# Nanobody design against a MaoC family dehydratase

The target is a MaoC family dehydratase from Natronorubrum halophilum.

Target sequence: MSTHSQRRGDRYFEDVELGEERTVTDARTITEADIVNYAGVSGDFGDIHVSEEAAKNTAFGRRIAPGNMVHAIAETIGINWAVEAFSYGHDTIRFVNPVFIGDTITVHTEVTDVAEYNEEFGRIVNTYTVTNQRDETVLVDDHILLVKRRTANE

Starting nanobody, numbered sequentially: QVQLVESGGGLVQAGGSLRLSCAASGNIGSISAMGWYRQTPGSQRELVATILSVDGKWAGNTNYVDSVKGRFTISGDNAKNTVYLQMSSLKPEDTAVYYCNLSTVDSTTSEYYEYWGQGTQVTVSS

The two are predicted to dock like this:
């Protein structure tokens, strides 16, 4: 029995197709608790995120979620599960609209690149497009994954 | 840095109209909101109207203080990086210095910034 639980799928690099897409509609509502817990982990206690009185004096008018918090949440929603995969990095992360407490996000994933990497792993790019309940894009992320190849005789 | 330049203020008779402009220059963050505030001597600055940037355009949600609803309209011109406040049915109590504000979050550092214009005087005579 594993001492921790990780989600794993049954897919290898060869099973991932360019242009493959997945949508998790209304996947997660962003809450005040999320922002407070993120502040505790990250150290980001910026007034725009944690002080309603300070935030309402800004042109935003209310607290906004930290961009990196929304990114972390969206990535876990959008990722393709595989036998073994590692996050290699990101080419682009763009925070394009504010996310407010109470917003519900939808995560759209498209495989936008598939390439050889080495004998053990292939390289894919997942492009995540995150929208809110008003159909506005709030975040775009190009996530580079190294996905285990199906071991074969060559 | 960002600089904000207001224009369009002046003297107008009650019932008249003015259009204020706020032109932004410099590197504006991708998550931003612009607002108009006003202030009379001896009072705190009051939020008048706001507009959010949505998908890189000044076309997002707008909000207004109750005293100007139905009379003032905030809008944007993305090509000129300019936000407007169209003021109609002006009243003497609208007399104030009007300030443009840009609130933004830097997409790289996640740091919050505020920028203010120098202000433009609006005077509504009875």
């Amino acid at each position: 029995m594993s001492t921790h639980s990780q989600r794993r799928g049954d897919r290898y690099f060869e099973d991932v197709e360019l242009g493959e897409e997945r949508t998790v509609t209304d996947a997660r509502t962003i809450t005040e608790a999320d922002i407070v817990n993120y502040a505790g982990v990250s150290g980001d206690f910026g007034d725009i995120h944690v002080s309603e009185e300070a935030a309402k004096n800004t042109a935003f008018g209310r607290r906004i979620a930290p961009g990196n918090m929304v990114h972390a949440i969206a990535e876990t929603i959008g990722i393709n599960w595989a036998v073994e995969a590692f996050s290699y990095g990101h080419d682009t992360i763009r925070f394009v609209n504010p996310v407010f407490i109470g917003d519900t996000i939808t995560v759209h994933t498209e495989v936008t690149d598939v390439a050889e990497y080495n004998e053990e792993f292939g390289r894919i790019v997942n492009t995540y497009t995150v929208t809110n309940q008003r159909d506005e894009t709030v975040l775009v992320d190009d996530h580079i994954l190294l996905v285990k190849r199906r071991t074969a005789n060559e | 840095q960002v600089q904000l330049v207001e224009s369009g203020g002046g003297l107008v008779q009650a019932g008249g109209s003015l259009r204020l402009s706020c032109a932004a220059s410099g590197n504006i963050g991708s998550i931003s909101a612009m607002g108009w505030y006003r202030q009379t001597p001896g009072s705190q600055r009051e939020l008048v109207a706001t507009i959010l940037s949505v998908d890189g355009k000044w076309a997002g949600n707008t909000n207004y203080v109750d005293s100007v609803k139905g009379r003032f309209t905030i809008s944007g011109d993305n090509a000129k990086n300019t936000v407007y406040l169209q003021m109609s049915s002006l009243k003497p109590e609208d007399t104030a210095v009007y300030y443009c504000n840009l609130s933004t979050v830097d997409s790289t550092t996640s740091e919050y910034y505020e920028y203010w214009g120098q202000g433009t005087q609006v005077t509504v005579s009875s």

All structures here are modelled, so every binding effect is a prediction rather than a measurement.

## Contacts across the binding loops

Problem: Binder Ser32, in CDR1, grazes target Phe60. How does asparagine in place of Ser32 affect affinity?

Solution: Predicted affinity increases, and this candidate becomes the parent, the design on which further changes build. Asn32 still only grazes Phe60, but binder Thr108 and Ser110 now meet target Arg94 and Phe95, respectively. The benefit may be indirect.

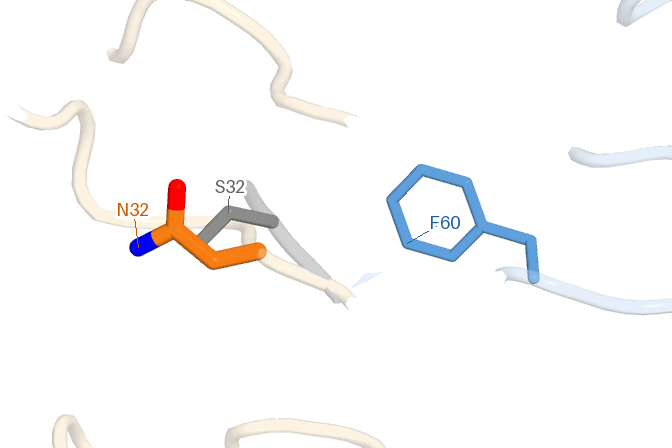
Asparagine in place of Ser32 near target Phe60, with the old side chain gray, the new one orange and target residues blue. Dashes in these pictures mark polar contacts in a single prediction; the text goes by what most predictions agree on, which may be fewer bonds.

Problem: In CDR3, binder Ser107 shares a backbone hydrogen bond with target Phe95, and Tyr112 rests against target Ile48 and Phe60. With tyrosine in place of Ser107 and aspartate in place of Tyr112, how does binding compare with the parent's?

Solution: The candidate is predicted to bind far more weakly and is dropped. It has no reliable bound position. Burying aspartate against hydrophobic residues could be costly, but either change may be responsible.

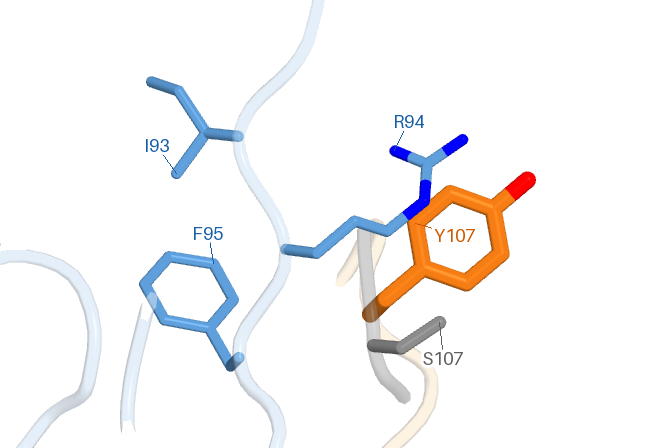
Tyrosine in place of Ser107, overlaid on the parent's pose, near target Ile93, Arg94 and Phe95.

Problem: Binder Asn32 brushes target Phe60, while Leu52 in CDR2 lies against target Phe60, Pro98 and Phe100. Do tyrosine in place of Asn32 and arginine in place of Leu52 help or hurt?

Solution: Together they hurt predicted binding badly, so the parent stays. No dependable complex emerges. Arginine's charge probably suits this nonpolar patch poorly, though the bulkier tyrosine may also interfere.

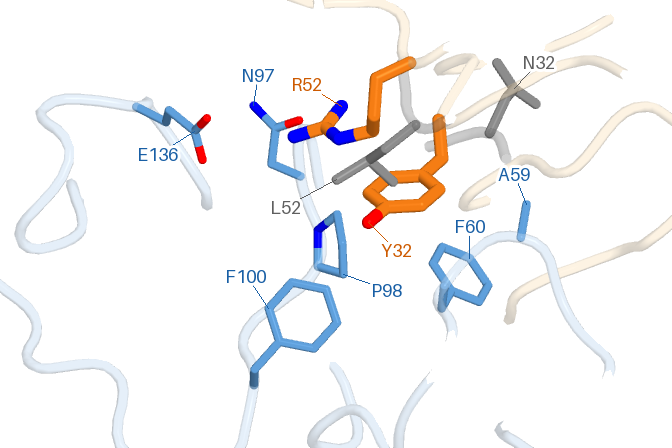
Arginine in place of Leu52 and tyrosine in place of Asn32, near target Phe60, Pro98 and Phe100.

Problem: Binder Val54, in CDR2, contacts target Glu136. What does threonine in place of Val54 do to affinity?

Solution: Computed affinity decreases, and valine stays. The candidate's placement is uncertain, so contacts cannot explain the loss. Threonine trades a methyl group for a hydroxyl, which may be harder to remove from water.

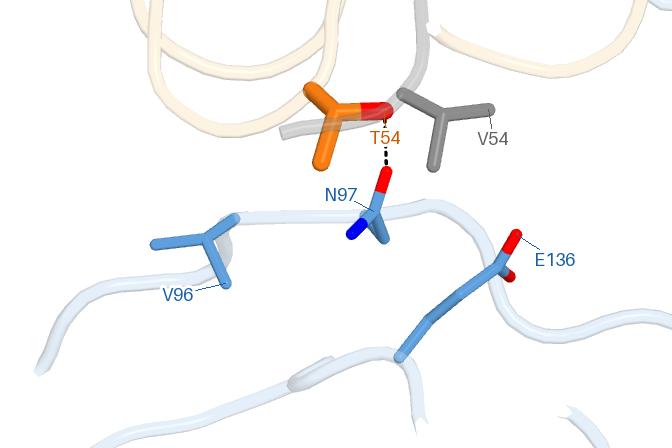
Threonine in place of Val54, near target Val96, Asn97 and Glu136.

## CDR3 and the surface around target Ala59 and Phe60

Problem: In CDR3, binder Val105 touches target Phe60, Ser107 bonds to the backbone of target Phe95, and Thr108 meets target Arg94. How does a candidate with tyrosine in place of Val105, glycine in place of Ser107 and glutamate in place of Thr108 compare with the parent?

Solution: It is predicted to bind more tightly, and all three changes carry forward. Tyr105 fits against target His49, Phe60 and Ile64, hydrogen bonding to His49 and the Gly67 backbone. The backbones of Gly107 and Glu108 bond to target Asn68, and Glu108 leans on target Phe95.

Binder Ser110 trades its bond to target Gly67 for bonds to Asp44 and His49, and binder Tyr112 reaches target Thr58, while binder Asp55 loses its bonds to target Asn97. The new ring plausibly fills space that valine cannot, with glycine letting the loop adjust, but the credit belongs to the set.

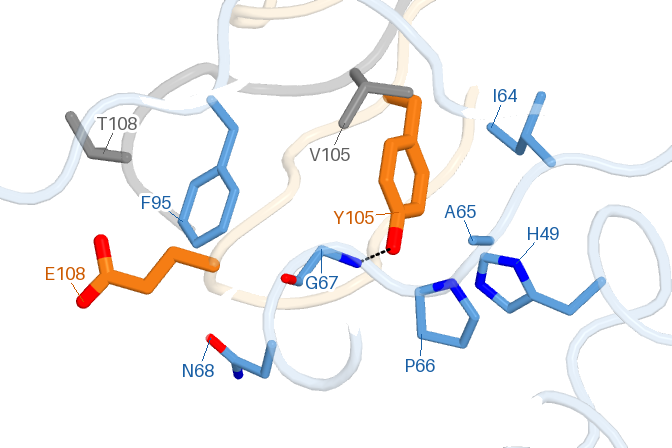
Tyrosine in place of Val105 and glutamate in place of Thr108, near target His49, Ile64, Gly67, Asn68 and Phe95.

Problem: Binder Gly35, in CDR1, just reaches target Ala59, and Val54 now sits against target Asn97. Do valine in place of Gly35 and glutamine in place of Val54 help or hurt?

Solution: They hurt predicted binding, and neither is kept. Val35 contacts target Ala59, and Gln54 contacts target Asn97 and Glu136. However, binder framework residue Tyr37 loses its hydrogen bonds to the target backbone at Asn57 and Ala59, and binder Thr50 loses Ala59. Added bulk may push this target loop away.

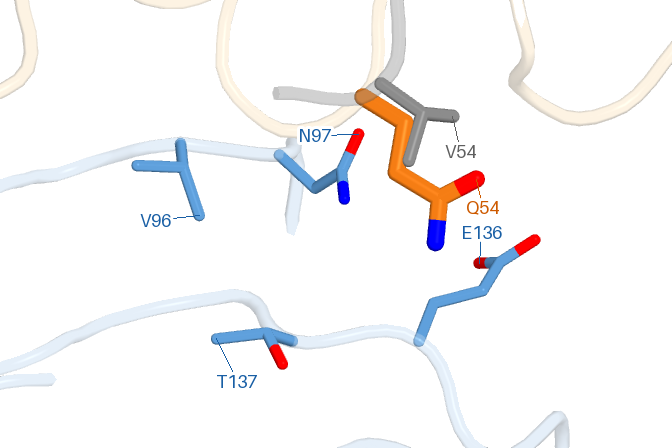
Glutamine in place of Val54, near target Asn97 and Glu136.

Problem: Binder Tyr112 lies against target Ile48, Thr58 and Phe60. How does phenylalanine in place of Tyr112 affect affinity?

Solution: Predicted affinity increases, and Phe112 joins the parent. Its contacts are the same, suggesting that the ring does the work and that this largely nonpolar site is better served without the hydroxyl.

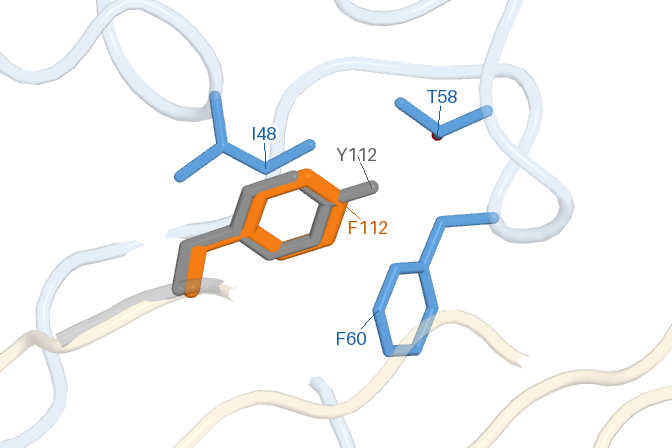
Phenylalanine in place of Tyr112, near target Ile48, Thr58 and Phe60.

Problem: Binder Tyr105 contacts target His49, Phe60 and Ile64 and hydrogen bonds to His49 and Gly67. With phenylalanine in place of Tyr105, how does binding compare with the parent's?

Solution: Modelled binding is far weaker, so tyrosine stays. The candidate cannot be placed with confidence. Only the hydroxyl is removed, which suggests that its hydrogen bonds anchor the loop.

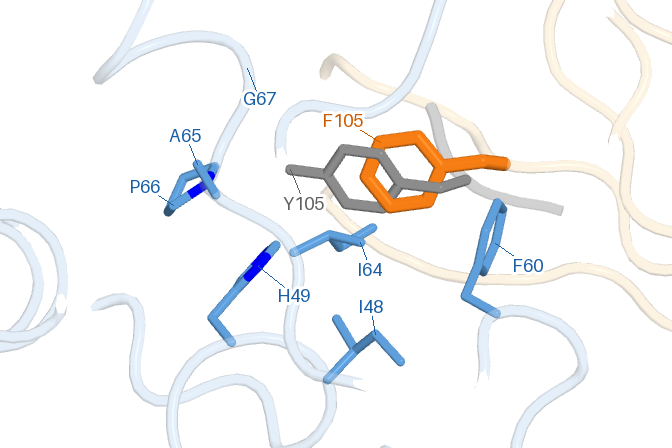
Phenylalanine in place of Tyr105, near target His49, Phe60, Ile64 and Gly67.

Problem: Binder Ser53, in CDR2, skims target Asn97. Ser103, in CDR3, touches target Phe60 and hydrogen bonds to the Ala59 backbone. Do glutamine in place of Ser53 and alanine in place of Ser103 help or hurt?

Solution: They help predicted binding, and both are kept. Gln53 still only skims Asn97, while Ala103 keeps the Phe60 contact without the hydrogen bond. A methyl group may suit that aromatic neighbour better, although neither change is tested alone.

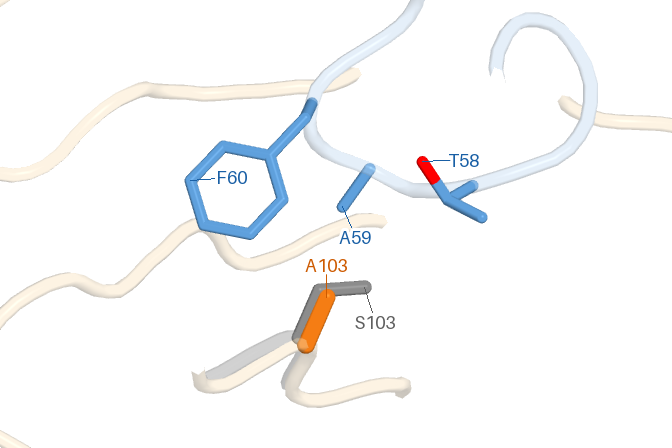
Alanine in place of Ser103, near target Thr58, Ala59 and Phe60.

Problem: Binder Gly35 makes only glancing contact with target Ala59. What does phenylalanine in place of Gly35 do to affinity?

Solution: Computed affinity falls sharply, and glycine stays. No trustworthy pose results. As the earlier valine candidate also hints, there is probably little room for a side chain here.

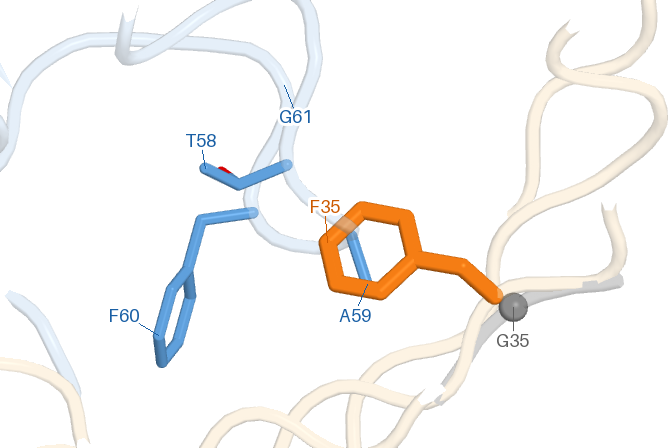
Phenylalanine in place of Gly35, overlaid on the parent's pose, near target Thr58, Ala59, Phe60 and Gly61.

Problem: In CDR3, binder Asn101 grazes target Ala59, while Tyr105 engages target His49, Phe60, Ile64 and Gly67. How does a candidate with isoleucine in place of Asn101 and glutamate in place of Tyr105 compare with the parent?

Solution: It is expected to bind far more weakly and is set aside. Ile101 settles against Ala59, but Glu105 retains only the Ile64 contact. Losing tyrosine's ring and hydrogen bonds is the likelier cause, though isoleucine may contribute.

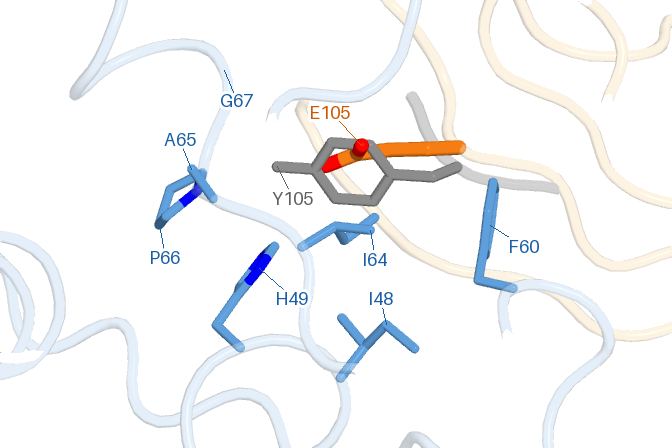
Glutamate in place of Tyr105, near target His49, Phe60, Ile64 and Gly67.

## The patches around target Phe95 and His49

Problem: Binder Ile31, in CDR1, nestles among target Phe60, Phe95, Asn97 and Pro98. In this parent, binder Asp55 again hydrogen bonds to Asn97. Do leucine in place of Ile31 and tyrosine in place of Asp55 help or hurt?

Solution: They hurt predicted binding and are discarded. Leu31 keeps only Asn97 and Pro98, and Tyr55 exchanges the hydrogen bonds for contact with target Val96 and Thr137. Binder Ser30 loses its bond to target Phe95, and binder Leu52 loses target Phe100. Binder Val54 shifts from target Glu136 to Asn97, and binder Gly107 regains a bond to target Asn68. The altered shapes seem to loosen the fit of CDR1 and CDR2.

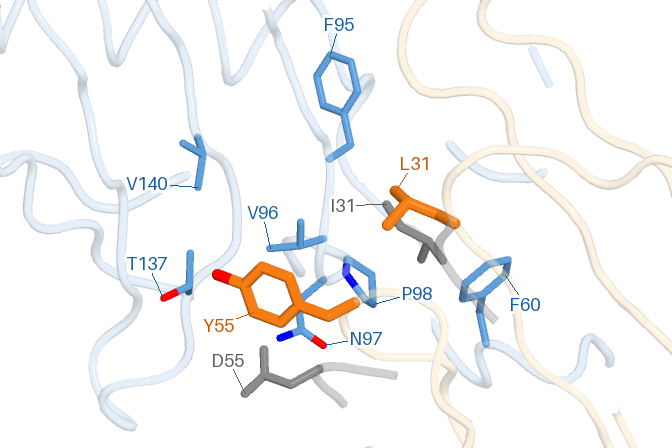
Leucine in place of Ile31 and tyrosine in place of Asp55, near target Phe60, Phe95, Val96, Asn97, Pro98 and Thr137.

Problem: Binder Thr104 brushes target Phe60, Tyr105 engages target His49, Phe60, Ile64 and Gly67, and Phe112 covers target Ile48, Thr58 and Phe60. How do serine in place of Thr104, valine in place of Tyr105 and leucine in place of Phe112 affect affinity?

Solution: Predicted affinity drops steeply, and the parent stands. Ser104 has no lasting contact, Val105 keeps only Phe60 and Ile64, and Leu112 merely skims Thr58 and Phe60. Binder Gly107 gains a backbone bond to target Gly67, and binder Ser110 rests against target His49, but these apparently cannot offset the smaller side chains.

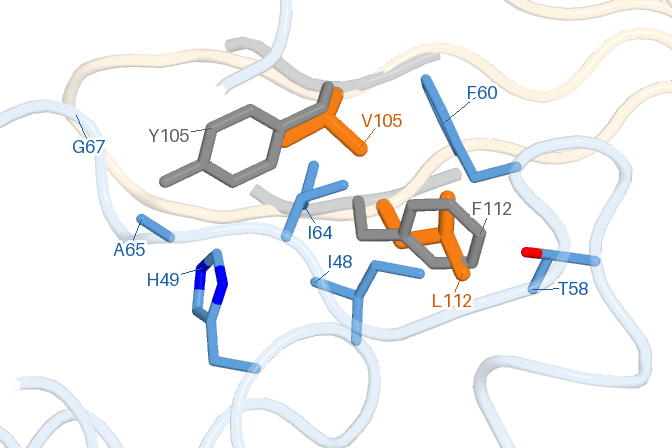
Valine in place of Tyr105 and leucine in place of Phe112, near target Ile48, His49, Thr58, Phe60 and Ile64.

Problem: Binder Ile31 contacts target Phe60, Phe95, Asn97 and Pro98, while binder Asn101 and Thr104 graze target Ala59 and Phe60, respectively. With phenylalanine in place of Ile31, alanine in place of Asn101 and isoleucine in place of Thr104, how does binding compare with the parent's?

Solution: Modelled binding is much weaker, so none is kept. Phe31 gains target Val96 but loses Phe60, and Ala101 and Ile104 make no stable contact. Binder Tyr105 adds target Ile48, yet binder Ser30, Val54 and the Asp55 backbone lose their links to target Phe95, Glu136 and Asn97, respectively. The larger ring may displace CDR1 and CDR2, though its effect is not isolated.

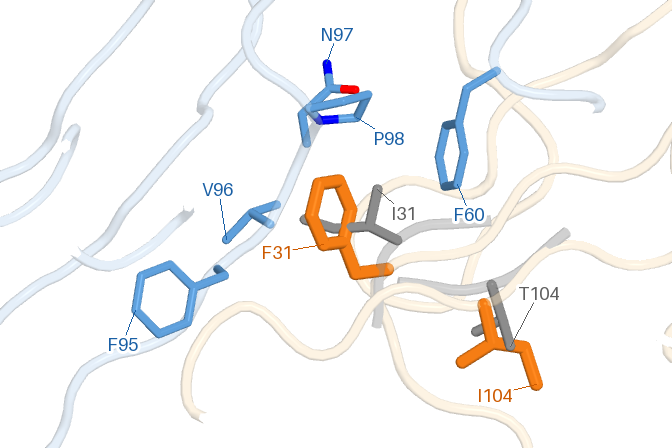
Phenylalanine in place of Ile31 and isoleucine in place of Thr104, near target Phe60, Phe95, Val96, Asn97 and Pro98.

Problem: Binder Tyr105 bonds to target His49 and Gly67 and lies against His49, Phe60 and Ile64. Does histidine in place of Tyr105 help or hurt?

Solution: It hurts predicted binding greatly, and tyrosine remains. His105 keeps the His49 and Ile64 interactions but loses Phe60 and Gly67, and binder Ser110 loses its bond to His49. Histidine is probably too short to span the site.

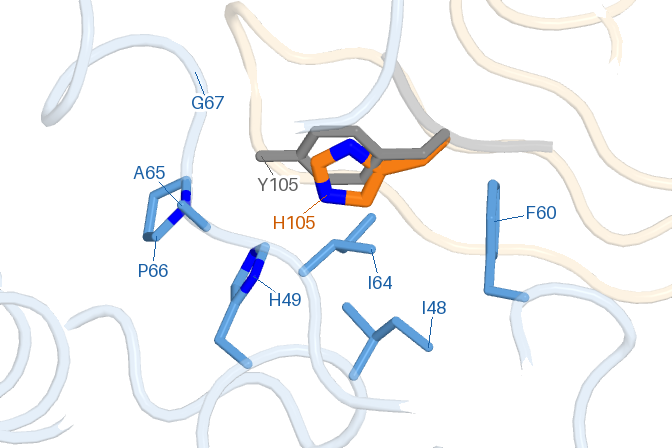
Histidine in place of Tyr105, near target His49, Phe60, Ile64 and Gly67.

## The whole interface

The best design carries Asn32, Gln53, Ala103, Tyr105, Gly107, Glu108 and Phe112. It is predicted to bind far better than the starting nanobody, with a confidently modelled interface.

Final sequence: QVQLVESGGGLVQAGGSLRLSCAASGNIGSINAMGWYRQTPGSQRELVATILQVDGKWAGNTNYVDSVKGRFTISGDNAKNTVYLQMSSLKPEDTAVYYCNLATYDGETSEFYEYWGQGTQVTVSS

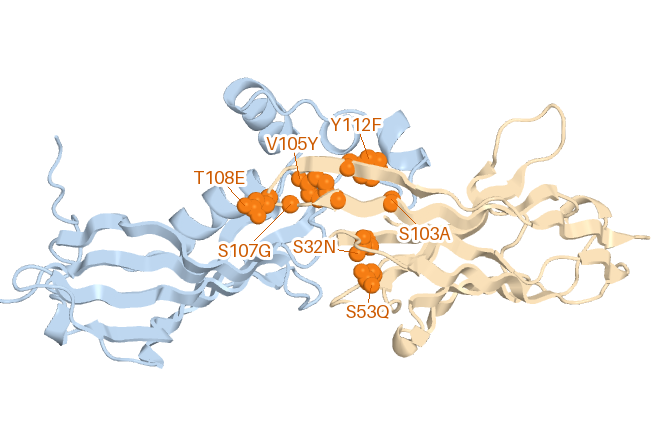
The final complex, with the target pale blue, the binder pale orange and side chains that differ from the start as orange spheres.

The predictions favor surrounding target Phe60 with nonpolar binder side chains: isoleucine at 31, leucine at 52, alanine at 33 and 103, and phenylalanine at 112. At binder position 105 they strongly favor tyrosine, which combines ring contact with hydrogen bonds to target His49 and Gly67. Around this core, the favored design hydrogen bonds through binder Ser30 to target Phe95, Tyr37 to target Asn57, Asp55 to target Asn97, the Glu108 backbone to target Asn68, and Ser110 to target Asp44 and His49.

In the binder, the predictions argue against replacing Tyr105, adding bulk at Gly35 or making Val54 polar. They also disfavor charge at 52 or 112 and reshaping Ile31, although that evidence comes only from combined changes.